# Designing a minibinder against the IS66 accessory protein TnpB

The target is the IS66 family insertion sequence element accessory protein TnpB, from Sphaerochaeta.

Target sequence: MLFDTKGYRLFLRPGSVDFRKGSDALAHLVEQEMELSPFDKCMFLFCSRERSKIKILLWEDNGFWLLQKSLQKGKFPWPRSLEKARAISNDQLTMLLSGIDCWNILPVLKYESIG

Starting binder: ESYLSAKGKWVFAFRKADGEEVELSADANLSLEEIAEIFSEQLRKDYGFSDEEIRAVVRFIIDQLREALERLSQ

This is the structural model for those sequences.
Amino acid sequence: MLFDTKGYRLFLRPGSVDFRKGSDALAHLVEQEMELSPFDKCMFLFCSRERSKIKILLWEDNGFWLLQKSLQKGKFPWPRSLEKARAISNDQLTMLLSGIDCWNILPVLKYESIG
Amino acid sequence: ESYLSAKGKWVFAFRKADGEEVELSADANLSLEEIAEIFSEQLRKDYGFSDEEIRAVVRFIIDQLREALERLSQ
Repeated sequence: MLFDTKGYRLFLRPGSVDFRKGSDALAHLVEQEMELSPFDKCMFLFCSRERSKIKILLWEDNGFWLLQKSLQKGKFPWPRSLEKARAISNDQLTMLLSGIDCWNILPVLKYESIG
Repeated sequence: ESYLSAKGKWVFAFRKADGEEVELSADANLSLEEIAEIFSEQLRKDYGFSDEEIRAVVRFIIDQLREALERLSQ
């Protein structure tokens, strides 16, 4: 990753948001819809409707950083649940930014049948 | 009549955004450390994952596997 996530709590907002929104509009969304403080040591992640782009909003000292990543091909595996905000781990962020579907990695124990 | 014997493998499958499908498997009798090494080698050799990607994926998978094993032992 290009930036240090150490010490940050990580949240994503399920579903899509209008990517015309700038940092002030997204911070308002964090307060009103996610019911979190955009000024805490947190990173908030948002996804475009086409799931080709994500934005990351974070407060640092005296202002907001607004970072954007666009996929050259494919779609981010973004959740569409009804929850207002989802806490994610650093490993999930790494997987998400790499386009890995971290929401559907579940163990399956397979048994060999002997007939 | 056939008889079933438990000779299990852990299997993890997932997709990347570019459409690539990944499948990892390891003998369920192995330790979690051994399974982690096997999955890491599979990701690197068969799928060309970077070290950062491997570390994140394998740690996530092993945590999920540990939880599943705890539930099975209950």

Every structure here is a computer model, and every binding outcome is a prediction drawn from those models rather than a measurement.

## The second helix and the first strand

The first step, E53R, is expected to reduce affinity. In the parent, the best design so far, E53 sits on the binder's second helix, resting against target S98 and hydrogen bonding to it. Arginine is longer and cannot accept a hydrogen bond as glutamate does, which may be why the mutant has no reliable pose.

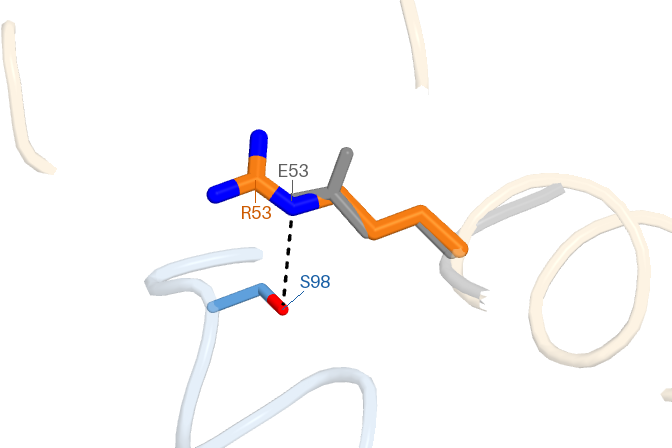
E53R beside target S98, with the old side chain in gray, the new one in orange and target residues in blue. The close-ups each come from a single predicted structure, whose polar contacts are dashed; the text goes by what most predictions agree on, which may be fewer bonds.

Combining L4Y, F14M and E52Q is also predicted to lower affinity. The binder gains a contact from loop residue Y4 to target L109 and a backbone hydrogen bond from A17 to target K75, while M14 on the first strand still meets target I100 and I105. However, Q52 lacks the glutamate's hydrogen bond to the target M1 backbone, and binder K16 loses target I100. The cost cannot be assigned to one mutation.

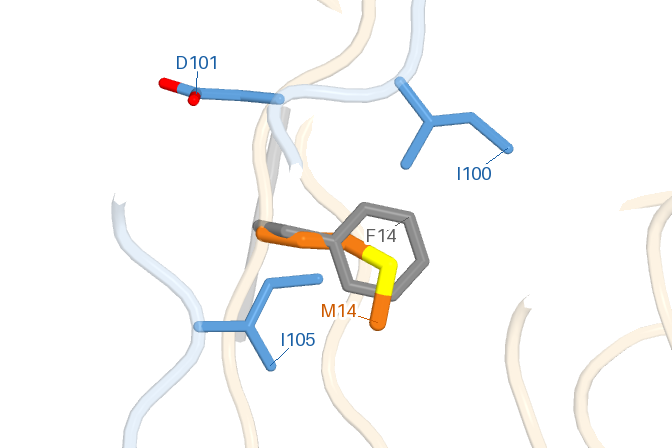
F14M with target I100, D101 and I105.

With K9D, A13D and R15H together, expected affinity stays about the same. Strand positions 9 and 15 keep their backbone hydrogen bonds to target K110 and D101, and position 13 only grazes the target. Backbone pairing needs no particular side chain, which may explain the tolerance. The parent stays.

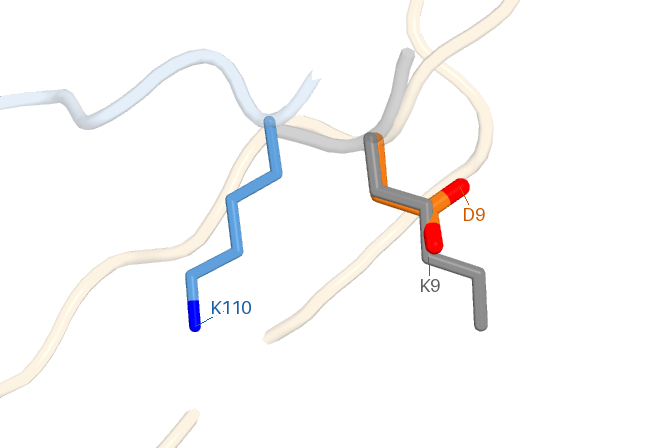
K9D next to target K110.

A56R is expected to reduce affinity sharply. The parent's small helix alanine fits against target D91 and T94. Arginine might seem a good partner for the aspartate, but no dependable pose emerges, suggesting there is too little room.

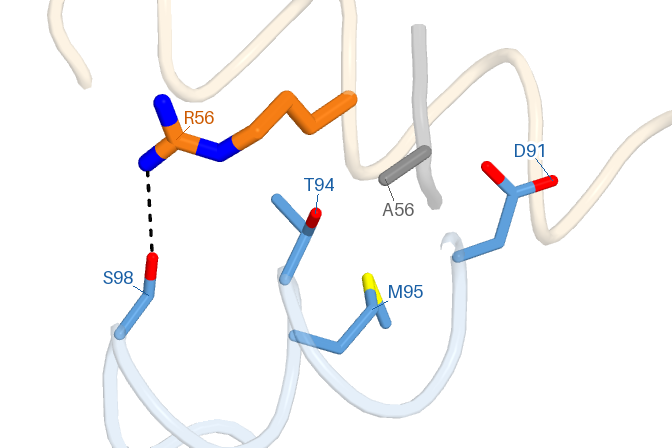
A56R among target D91, T94, M95 and S98.

A large drop in affinity is likewise predicted for V11D with F14D. Binder V11 pairs with the backbone of target V108 and leans on target K110, while F14 covers target I100 and I105. The mutant has no convincing placement, plausibly because aspartate is costly to bury and poorly suited to strands.

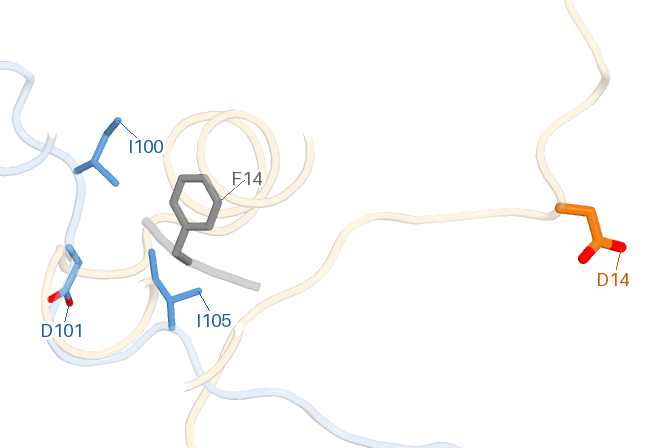
F14D, overlaid on the parent's pose, with target I100, D101 and I105.

## Along the helix and into the loops

Next comes A68I, which should leave predicted affinity essentially unchanged. Late in the second helix, alanine hardly reaches target P107, whereas isoleucine settles against it. The added contact brings no evident benefit, and the mutation is not kept.

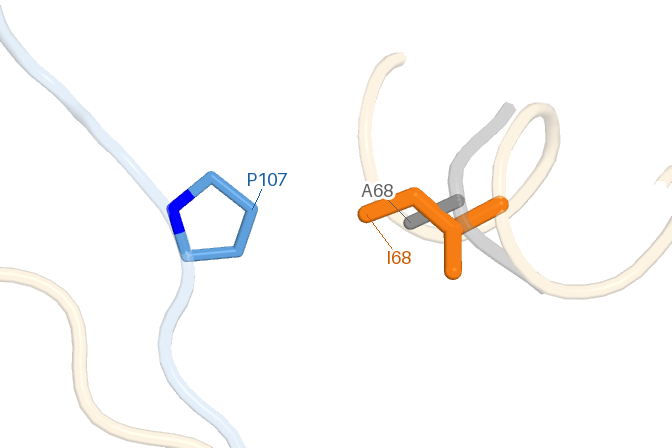
A68I beside target P107.

Pairing A56H with A68Q is expected to weaken affinity. The model cannot place this binder with confidence. Position 68 has just tolerated a larger residue and position 56 has not, so histidine crowding target D91 and T94 is the likelier cause.

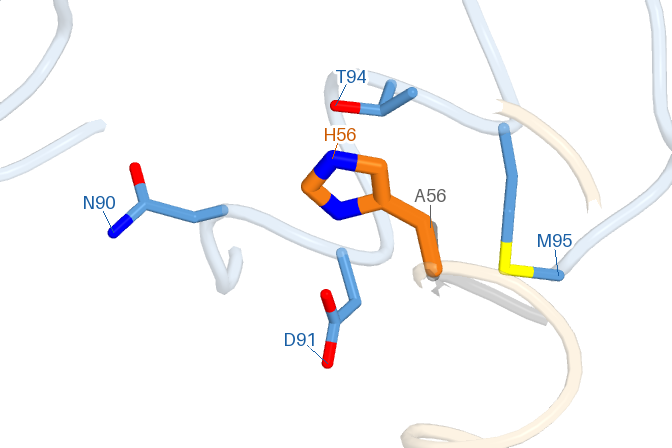
A56H with target N90, D91, T94 and M95.

The combination of A6I, A17E and E53R lowers expected affinity too. In the parent's loops, A6 touches target Y111, and A17 lies against target G99 with a hydrogen bond between their backbones. The mutant's pose is uncertain, but E53R had that effect alone, so we learn little about either alanine.

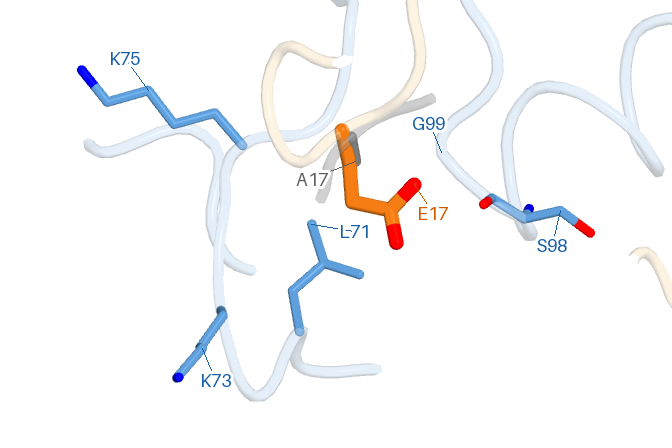
A17E near target L71, K73, K75, S98 and G99.

On its own, R15E is predicted to reduce affinity. The strand's backbone hydrogen bond to target D101 survives, although neighboring binder K16 loses its contact with target I100. A negative charge may be unwelcome near that aspartate, which would fit the earlier tolerance of histidine, but the contacts do not settle it.

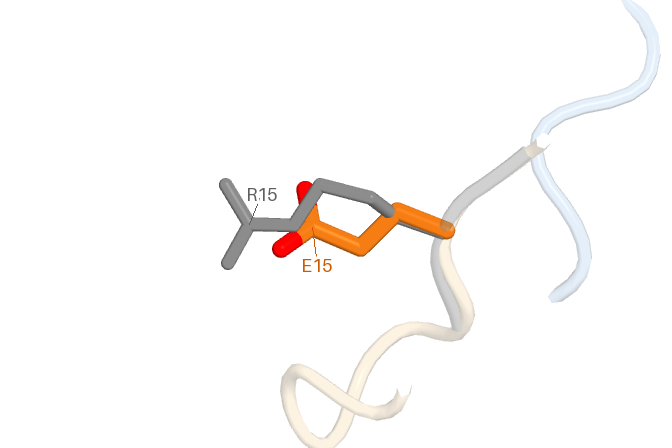
R15E, with no target residue close enough to be drawn.

## Around target I100 and I105

Q64L is expected to enhance affinity greatly. The helix glutamine hydrogen bonds to the backbone of target I105, and leucine gives this up to pack against the same residue. Binder F12, F14, F60 and I61 already surround that isoleucine, so leucine probably completes a hydrophobic cluster that is worth more than the polar bond. This design becomes the parent.

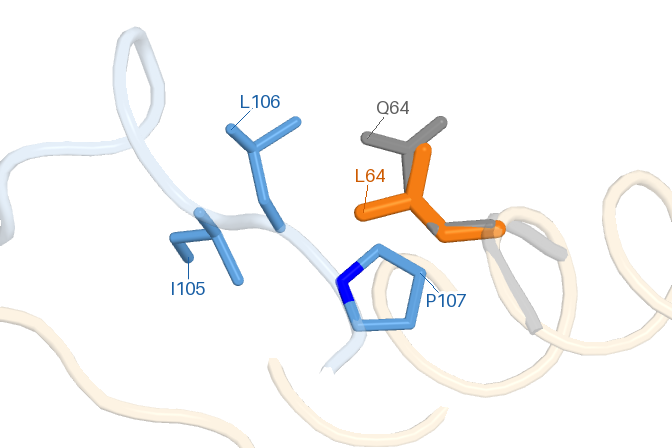
Q64L against target I105, L106 and P107.

For K7H with F14A, the prediction is a steep loss of affinity. K7, at the start of the strand, only skims target K110, Y111 and E112, whereas F14 lies on target I100 and I105. No reliable pose remains. Stripping the aromatic ring from those isoleucines is the more plausible cause, echoing the step containing F14D.

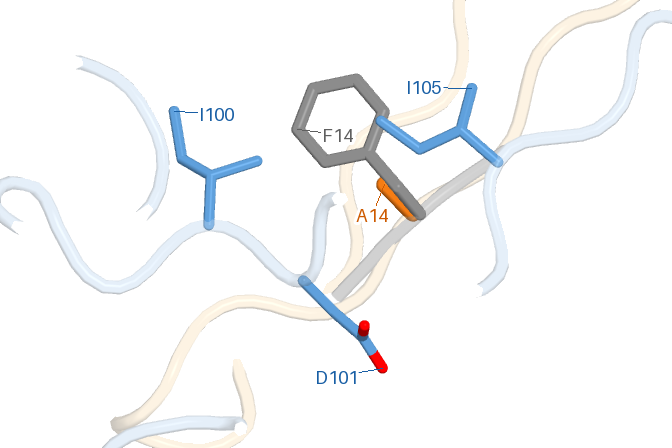
F14A with target I100, D101 and I105.

Together, F49N, L64A and A68T are expected to cut affinity heavily. The first removes a loop phenylalanine from target I100, the second shortens the leucine on target I105, and the third alters a marginal contact with target P107. The complex is no longer modeled confidently, probably because both isoleucines lose nonpolar cover.

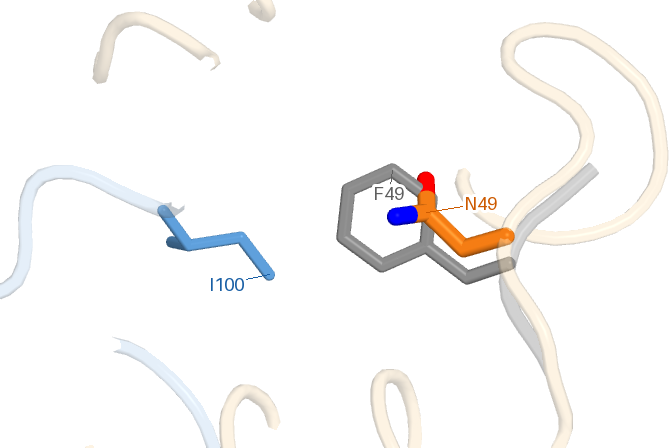
F49N beside target I100.

## The helix face and the strand pairing

The step to E52R and V57T is expected to enhance affinity. These helix positions keep their partners, target T94 and M95 respectively, and binder F60 gains a contact with target C102. E52 already lacks its hydrogen bond to target M1 in this parent, so that bond is not at stake. Threonine keeps valine's branched shape, and the helix may seat a little differently, though neither mutation is tested alone. Both are carried forward.

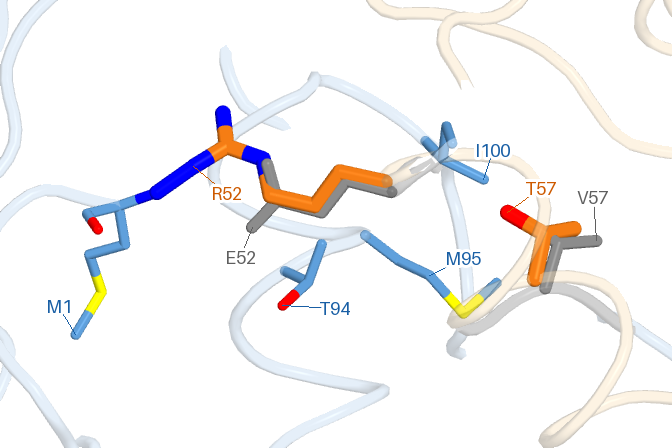
E52R and V57T with target M1, T94, M95 and I100.

Adding K9R, K16L and A68E raises expected affinity again. On the strand, R9 retains the backbone hydrogen bond to target K110, and L16 takes over lysine's contact with target I100. On the helix, E68 reaches target P107. Leucine is a natural partner for isoleucine, while filling position 68 made no difference with A68I, but the credit cannot be divided. All three join the parent.

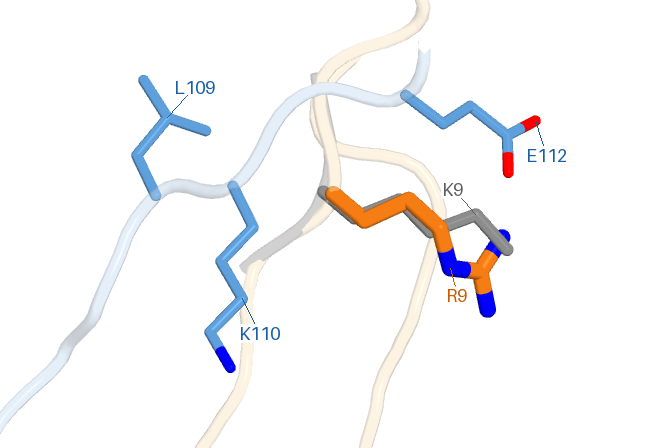
K9R near target L109, K110 and E112.

W10L, A28S and F60L together are predicted to reduce affinity severely. Binder W10 spans target P107, V108 and L109, which leucine only brushes. On the helix, L60 keeps target M95 but loses Q92, C102 and I105, and binder E68 also slips off target P107. Loop position 28 stays marginal. Leucine seems too small to replace these broad aromatic surfaces.

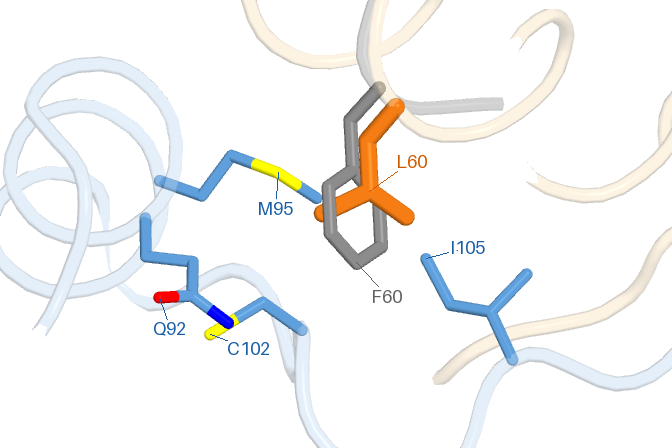
F60L with target Q92, M95, C102 and I105.

## The start of the strand

K7E makes little difference to expected affinity. The binder's lysine only grazes target K110, Y111, E112 and I114. Glutamate stays similarly peripheral, no longer reaching target I114, and binder A6 loses its contact with target Y111. The parent is retained.

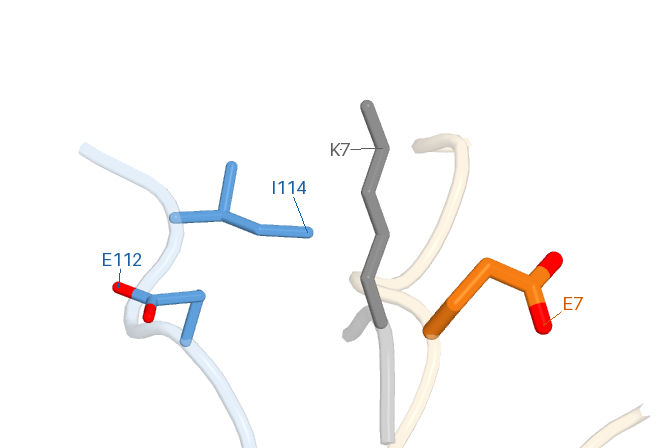
K7E near target E112 and I114.

With K7V, predicted affinity again holds about level. Valine lightly touches target Y111, E112 and I114. Positive, negative and nonpolar residues all fare alike here, suggesting that this side chain contributes little, and the lysine stays.

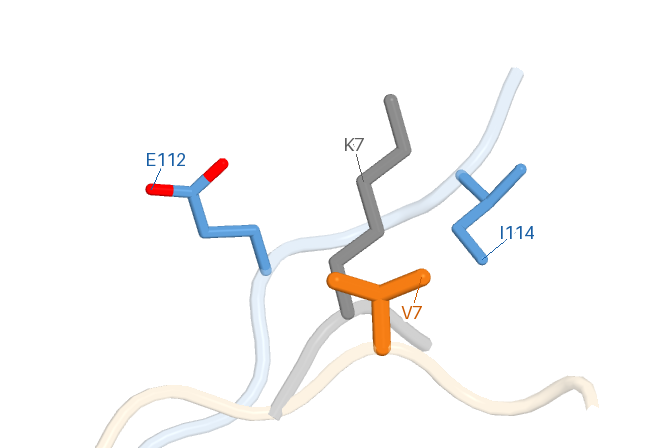
K7V near target E112 and I114.

## What TnpB wants from a binder

The best design carries K9R, K16L, E52R, V57T, Q64L and A68E. Its interface is modeled with confidence, and its expected affinity is far above that of the starting binder.

Final binder: ESYLSAKGRWVFAFRLADGEEVELSADANLSLEEIAEIFSEQLRKDYGFSDREIRATVRFIIDLLREELERLSQ

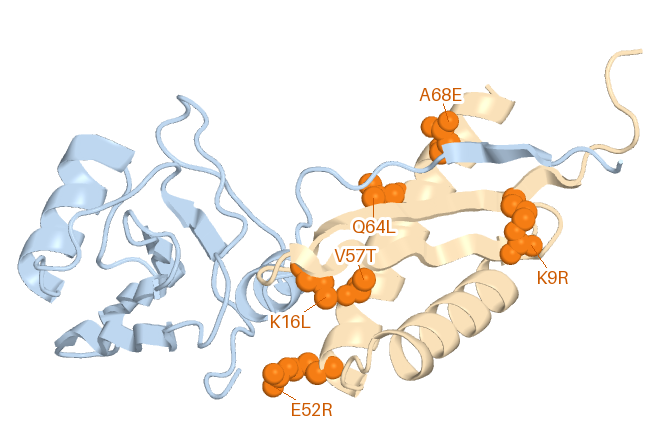
The final complex, with the target in pale blue, the binder in pale orange and side chains that differ from the start as orange spheres.

The predictions favor a binder strand that pairs through its backbone with target K110, V108 and D101, alongside nonpolar cover for target I100 and I105. Leucine at binder position 64 is the clearest single gain. Aromatics at 10, 14, 49 and 60 look worth keeping, though each is only changed alongside other mutations. F12, V11 and L16 round out the strand's packing.

Facing target D91 to S98, the models prefer a small residue at binder position 56 and glutamate at 53 to hydrogen bond with target S98. Binder R59 supplies an untested salt bridge to target D91, and R52 with T57 is favored as a pair. Positions 7, 9 and 68 appear more forgiving.

The predictions argue against bulk at 56, arginine at 53, glutamate at 15, and small or polar replacements for the side chains covering the target's two isoleucines.